The target is superoxide dismutase [Cu-Zn].

Target sequence: MVKAVAVLRGDSKITGTVTFEQANESAPTTVSWNITGHDPNAERGMHIHQFGDNTNGCTSAGPHYNPFKKTHGAPTDEVRHVGDLGNIKTDAEGNAVGSVQDKLIKVIGAESILGRTIVVHAGTDDLGRGGNEESKKTGNAGPRPACGVIGIA

Starting minibinder: GEEELKEFAILMRIAARGMREIFPDFDVELKEESKSVYYIRLRSKKEDLIVRFSEKSKKIRIYAGKKLIKELKSNPDFILDMGDYIFFDILLQ

The two are predicted to dock like this:
């Protein structure tokens, strides 16, 4: 069992944690989040980005983590970036609490997410279905009000 | 203004770094033409592409040699994922 955690910070009211647990290299990773301060009653993009660099805030994290060179998709799509976790759902108070198991995200091995950045976006991820040039790259999820480097827990 | 141009310069350095990771077989070169215009040159044995970014016009222009082959609307998030676009929509096709 390897555990990792990111603490979400940024130039916004959005705060919280995202945790990752993987039993062994062949097991799926459990991703859990507890986030406050976002827009109420919304869906908002959450992705793992390539760099663990916060020197220019969340912009420094770079593009979606994409070690296998795929286009952007939903977490349930066969074709997706490894970092493509889709949307979190917020309640009436702007809180998002949830978890998923993901077969592509790894904490153990060569494509480990350790030292990379989880980003919560200002907008909704269109899951690659938005119909414009950007959709298959960013999901049109927009600005990055909060992010955190993924570290060993 | 000056703050937007400073952010643009930082954004361009991050974008070039991301492209170097996506294209390890390419020589990736970032050059400033002016405070509002940068280009990233992607060179390999088979390809020589220039991607020109203008903060003023909000456009991304992709050239093969001297020939303009694509023009795109620019924004910061798309700039950071431009390597993904080049791989799938320019090179893979």
């Amino acid at each position: 069992m390897v555990k990792a955690v990111a603490v979400l910070r940024g130039d916004s009211k959005i705060t919280g944690t995202v945790t990752f647990e993987q039993a062994n290299e062949s097991a799926p990773t459990t991703v859990s989040w507890n986030i406050t301060g976002h827009d109420p009653n919304a869906e908002r993009g959450m992705h793992i980005h390539q760099f663990g660099d916060n020197t220019n805030g969340c912009t420094s994290a770079g593009p979606h983590y994409n070690p296998f060179k795929k286009t952007h998709g939903a977490p349930t799509d066969e074709v997706r970036h490894v970092g493509d976790l889709g949307n979190i759902k917020t309640d009436a108070e702007g809180n998002a609490v949830g978890s998923v198991q993901d077969k592509l995200i790894k904490v153990i091995g060569a494509e480990s997410i350790l030292g990379r950045t989880i980003v919560v976006h200002a907008g909704t991820d269109d899951l690659g279905r938005g119909g414009n040039e950007e959709s298959k790259k960013t999901g049109n999820a927009g600005p990055r009000p909060a992010c955190g480097v993924i570290g060993i827990a | 203004g000056e703050e937007e141009l400073k952010e643009f310069a930082i954004l361009m350095r991050i974008a070039a770094r991301g492209m170097r990771e996506i294209f390890p077989d390419f020589d990736v070169e970032l050059k400033e033409e002016s405070k509002s215009v940068y280009y990233i040159r992607l060179r390999s044995k088979k390809e020589d592409l220039i991607v020109r970014f203008s903060e003023k016009s909000k456009k991304i222009r992709i050239y093969a040699g001297k020939k303009l082959i694509k023009e795109l609307k620019s924004n910061p998030d798309f700039i950071l994922d431009m390597g993904d676009y080049i791989f799938f929509d320019i090179l893979l096709q």

Every structure and binding effect here comes from computation rather than measurement.

We begin with R17W and F78W. The binder's R17 rests against target F51 and forms a salt bridge with D53, while its F78 lies on target E133, E134 and K137. Carrying both mutations, the modelled complex appears far less stable than the starting one. No reliable binding arrangement emerges. Lost charge pairing or added bulk could be responsible.

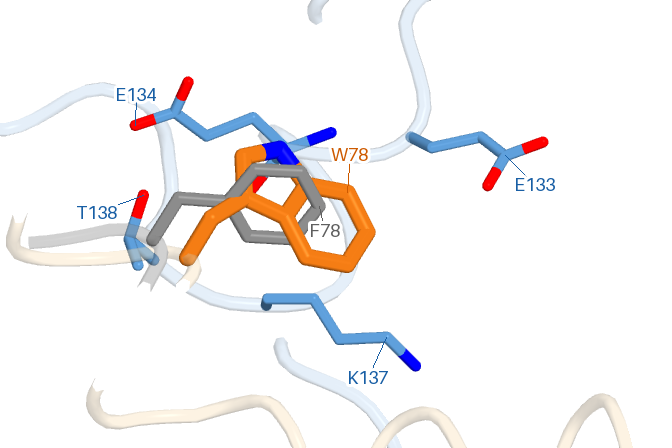
F78W beside target E133, E134, K137 and T138, with the old side chain gray, the new one orange and target residues blue. Dashes in these pictures mark polar contacts in a single prediction; the description keeps to bonds found in a majority of the models.

Next come G18Y and L80W. Binder G18 only grazes target F51, and L80 sits against target T59. We drop this mutant, which is predicted to bind much worse. The model cannot place it with confidence; perhaps one or both large rings have too little room.

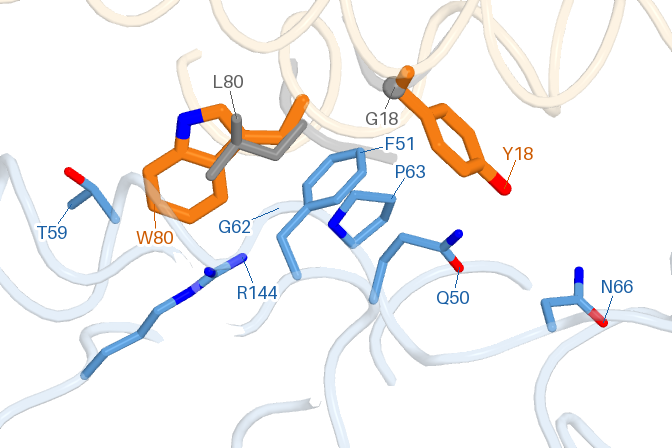
L80W and G18Y near target Q50, F51, T59 and P63.

Now consider P24I with F88E. Binder P24, in a loop, brushes target K69, and F88 lies across target K69, K70 and T71. In predicted binding, this mutant is impaired. Its position on the target is uncertain. Nearby lysines may not compensate a glutamate for lost nonpolar contact, though the loop mutation could also matter.

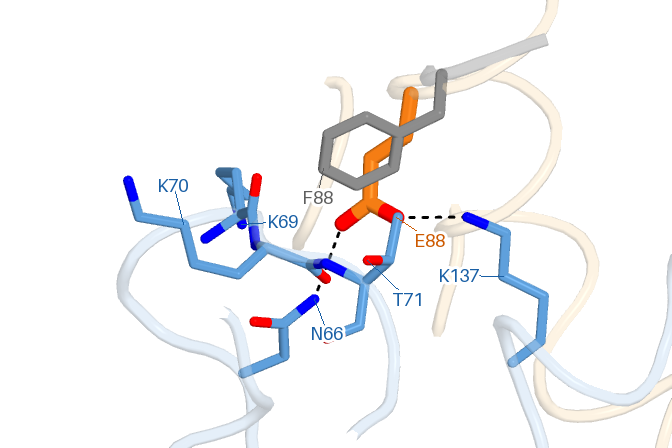
F88E near target K69, K70 and T71.

E21D shortens a side chain in the binder's first helix that leans on target F51. The mutation severely compromises predicted affinity, and no dependable complex results. In this background, glutamate's extra reach toward the ring may matter.

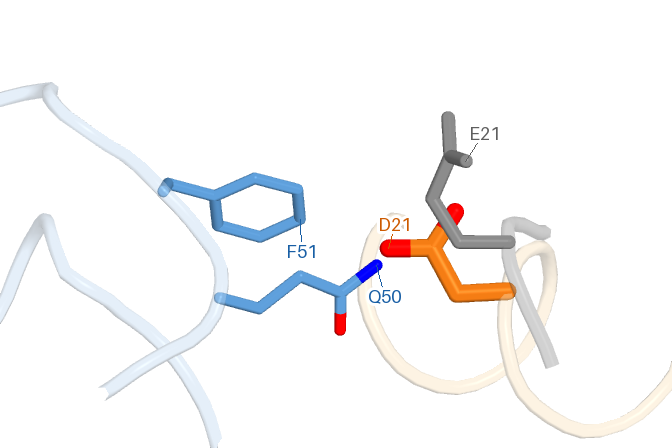
E21D, overlaid on the earlier design's pose, near target Q50 and F51.

In the same helix, I10H replaces an isoleucine that touches target N56. With I10H, the predicted complex appears far more stable, making this the best design so far. Histidine keeps the N56 contact and hydrogen-bonds to target S60, while binder L11 takes over from I14 against target T59. This polar patch probably suits a ring that can both pack and hydrogen-bond.

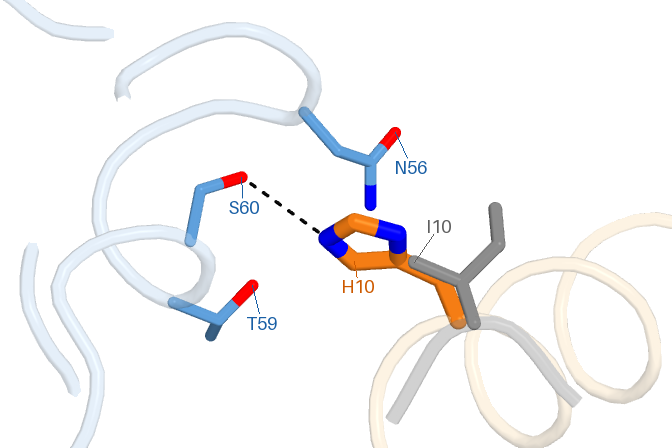
I10H beside target N56, T59 and S60.

Building on that, we try F78I in the binder's second helix, where the phenylalanine now covers target E134 and K137. This one is dropped, as it is expected to bind worse. Isoleucine touches only E134, and the binder loses its L72 contact with target E133, its N75 hydrogen bond to E134 and its D77 salt bridge with R144. The flat ring seems to help seat this whole region.

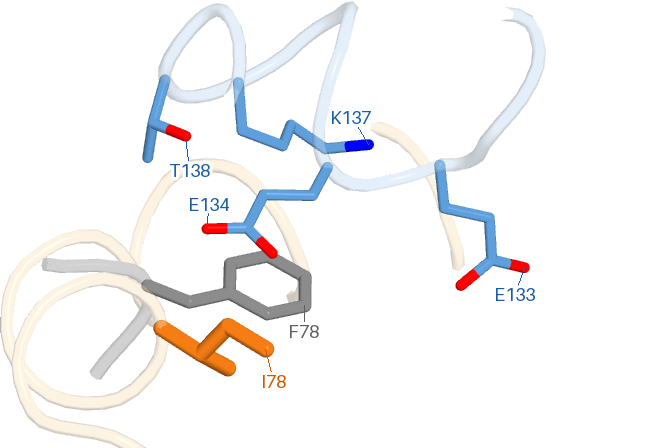
F78I beside target E133, E134, K137 and T138.

The next mutant combines H10I and I50T. Binder H10 engages target N56 and S60, whereas I50, in a strand, has no lasting target contact. Computed binding is badly impaired. T50 also stays clear of the target, I10 cannot hydrogen-bond to S60, and binder L11 leaves target T59. Undoing the earlier gain is the likely cause, although I50T could affect the fold.

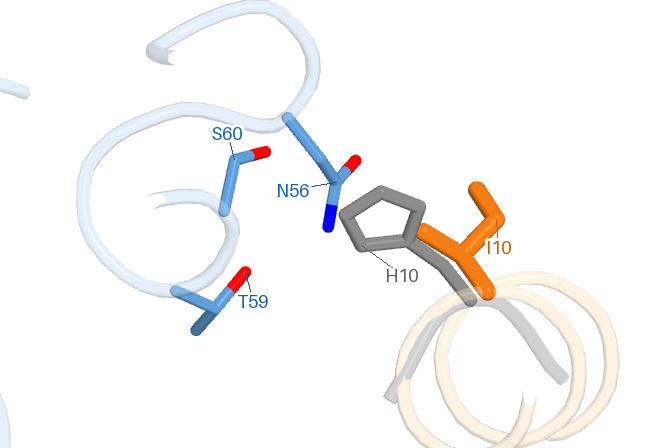
H10I beside target N56, T59 and S60.

R17H and L80M alter the binder arginine that meets target F51 and D53, and the leucine on target T59. Together they sharply compromise predicted affinity, leaving no convincing placement. Histidine is shorter and mostly uncharged, so it probably cannot preserve the salt bridge, but we cannot separate its effect from methionine's.

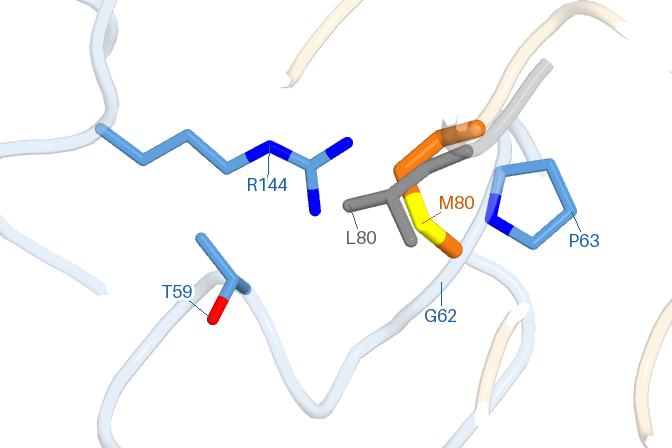
L80M, overlaid on the earlier design's pose, near target T59, G62, P63 and R144.

We turn to D77E with F88L. Binder D77 touches target T138 and pairs with R144, but lies near the like-charged E134; F88 covers target K69 through T71. Carrying these mutations, the modelled complex appears more stable, and it becomes the best design so far. E77 keeps the salt bridge and packs against T138, G142 and R144, while L88 meets T71 and K137. Binder H10 gives up its hydrogen bond to target S60. The longer acid may escape repulsion from E134, though either mutation could supply the gain.

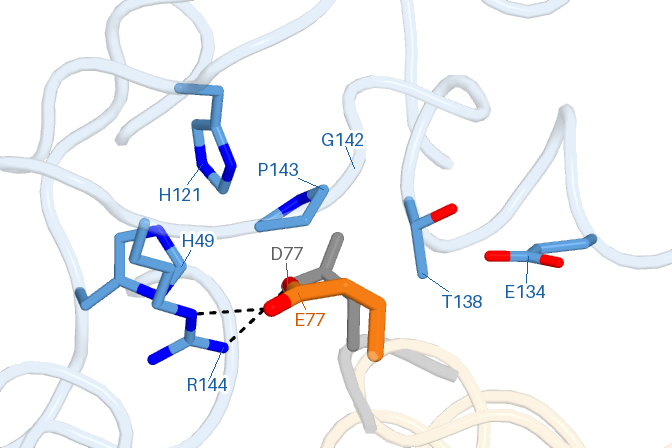
D77E among target E134, T138, G142 and R144.

I14S and F87E replace binder residues resting on target S60 and K69, respectively. We drop this mutant, since its predicted binding is much worse. It finds no well-defined position, plausibly because both mutations remove nonpolar surface from the interface.

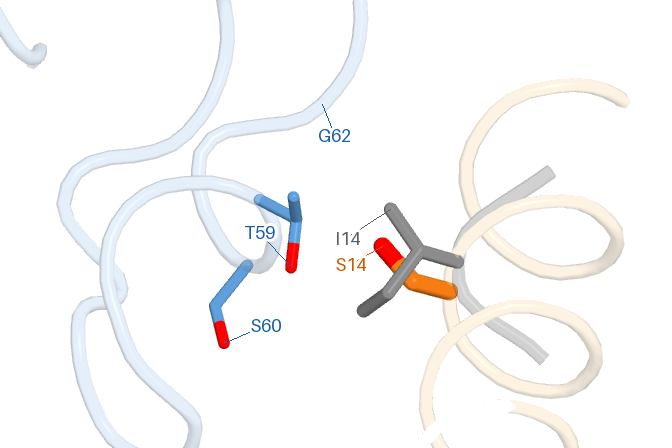
I14S, overlaid on the earlier design's pose, near target T59, S60 and G62.

D89P replaces an aspartate in the binder's second helix that pairs with target K137 and lies near the like-charged E133. As for binding, the mutant is predicted to be greatly impaired, and its docking is unresolved. Proline removes the charge and lacks the backbone hydrogen that a helix uses, so it may cost both the salt bridge and local structure.

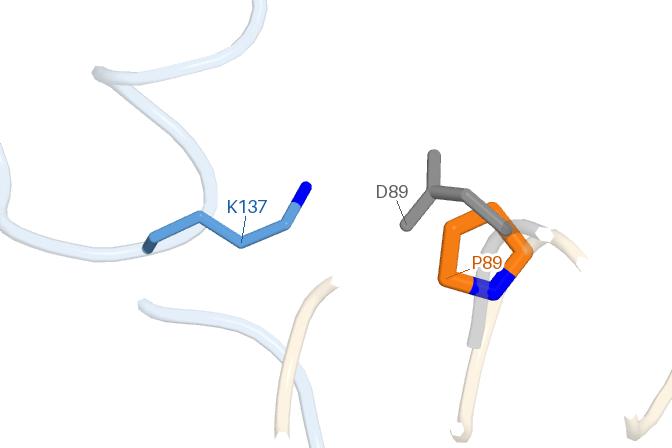
D89P near target K137.

E21D returns, now with K70R. Binder E21 leans on target F51, and the binder's own K70 forms a salt bridge with target E133. The pair leaves predicted affinity about the same, so we keep the best design so far. D21 hydrogen-bonds to target Q50, R70 makes no persistent contact, and binder Y85 loses its hydrogen bond to target E133. Gains and losses may cancel, but the contacts don't explain why E21D fared so differently before.

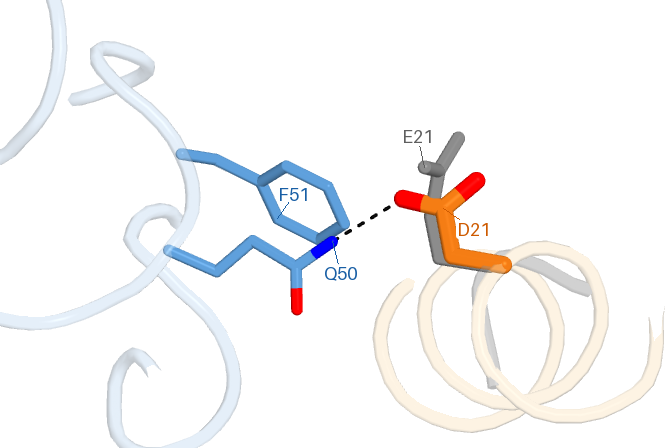
E21D beside target Q50 and F51.

E21R reverses the charge of that same binder residue beside target F51. With this mutation, the computed complex appears far less stable. Arginine keeps F51 and adds a salt bridge with target D53, and binder I14 and L88 gain contacts. However, binder H10 loses the hydrogen bonds it now makes to target N56 and T59, along with its packing against S60. The new pairing may shift the helix at H10's expense.

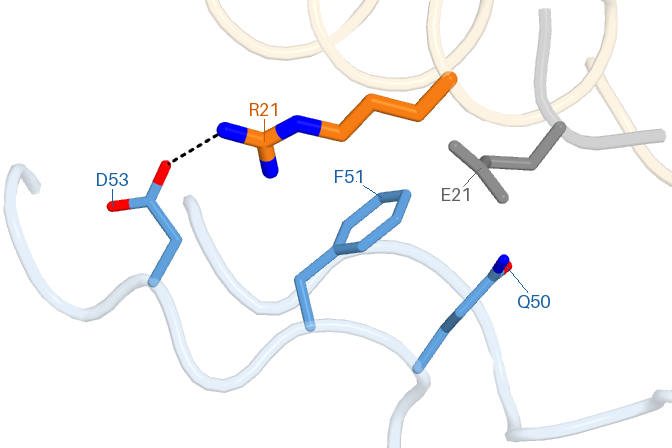
E21R beside target Q50, F51 and D53.

Next are F78R and D84Y. Binder F78 covers target E134 and K137, while D84 hydrogen-bonds to target N66 and H81 and touches K137. This mutant is set aside, with far worse binding predicted. No trustworthy arrangement appears. Tyrosine may be too large for the aspartate's polar niche, and arginine may be a poor substitute for the ring.

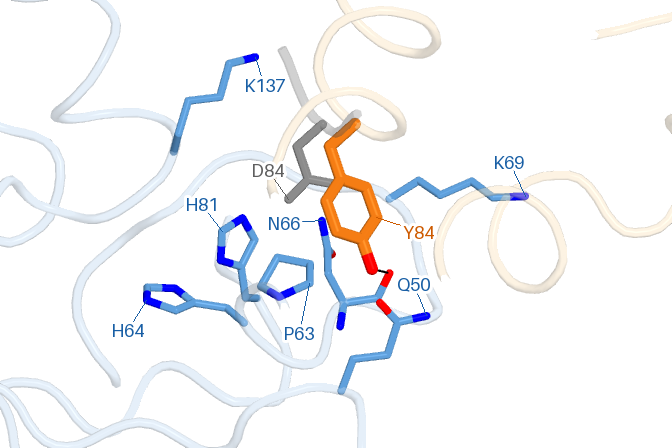
D84Y near target N66, H81 and K137.

D81L changes a binder aspartate that nestles against target P63, K137 and T138 and hydrogen-bonds to the backbone of H64. In the model, binding is heavily impaired. Leucine preserves that packing but cannot make the hydrogen bond, and binder L88 loses touch with target K137. Filling the space is apparently not enough when a backbone group needs a polar partner.

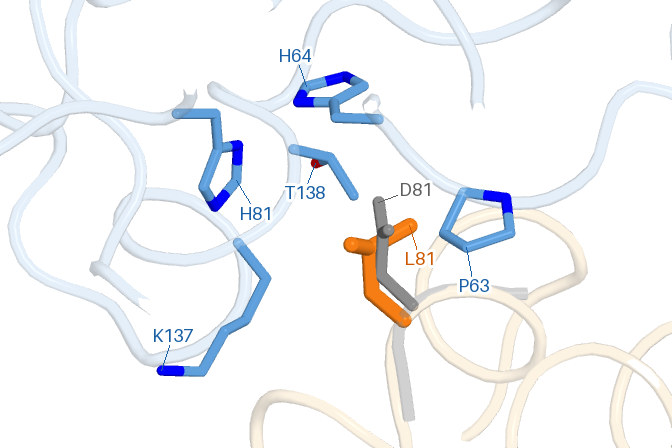
D81L among target P63, H64, K137 and T138.

Now G18H joins F78I, altering the binder glycine that skims target F51 and the ring on target E134 and K137. These mutations strongly compromise expected affinity. H18 hydrogen-bonds to target Q50 and touches P63, while I78 again reaches only E134. Binder H10 loses its hold on target T59 and S60, and L80 slides from T59 to G62. Bulk at position 18 may displace the binder, adding to the cost seen earlier for F78I.

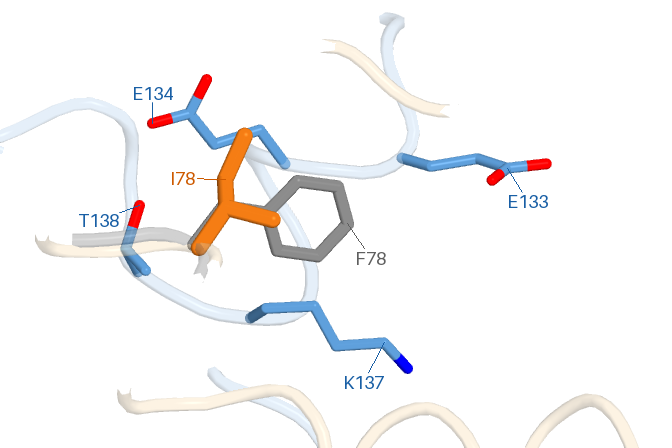
F78I near target E133, E134, K137 and T138.

Here E21D is paired with I22F. Binder E21 rests on target F51, and I22 makes a backbone hydrogen bond to target K69. Carrying both, the predicted complex appears more stable than the best design so far, and replaces it. D21 hydrogen-bonds to target Q50, while F22 keeps the backbone bond and lays its ring against N66 and K69. Binder D81 also gains packing against target H64. The ring is a plausible source of the gain, but I22F is never tested alone.

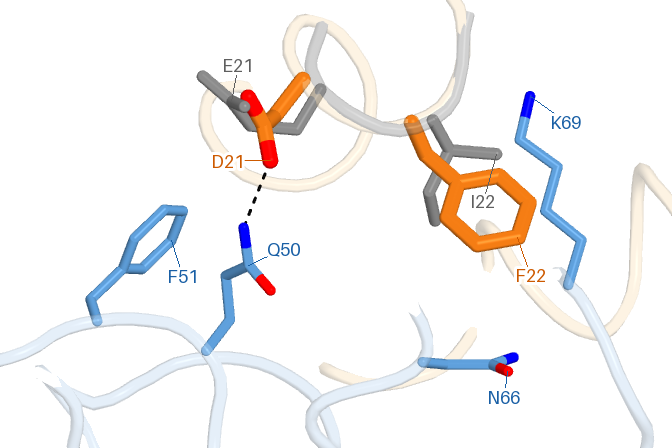
I22F and E21D beside target Q50, F51, N66 and K69.

That design is the best overall. It carries I10H, E21D, I22F, D77E and F88L, has a confidently modelled interface, and is predicted to bind far better than the starting design.

Final sequence: GEEELKEFAHLMRIAARGMRDFFPDFDVELKEESKSVYYIRLRSKKEDLIVRFSEKSKKIRIYAGKKLIKELKSNPEFILDMGDYIFLDILLQ

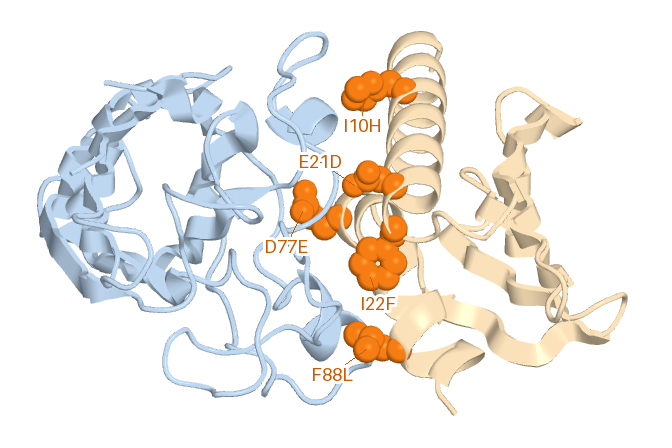
The final complex, with the target pale blue, the binder pale orange and side chains that differ from the start as orange spheres.

So what does this target want? The predictions favor two binder helices that combine packing with well-placed polar groups. On the first, they favor histidine at 10 for target N56, T59 and S60. Less directly, they support nonpolar bulk at 14, arginine at 17 for target F51 and D53, and glycine at 18. Aspartate at 21 depends on context, and helps in combination with phenylalanine at 22.

On the second helix, the predictions favor phenylalanine at 78 across target E133, E134 and K137, and aspartate at 81 for the H64 backbone. The best design also uses acids at 77 for target R144, at 84 for N66 and H81, and at 89 for K137, with nonpolar residues at 80, 87 and 88.

The predictions argue against leucine at 81, isoleucine at 78, proline at 89 and arginine at 21. Paired mutations also caution against large rings at 18, 80 or 84, and acids at 87 or 88. Above all, they disfavor new contacts that come at the expense of the hydrogen bonding around binder positions 10 and 81.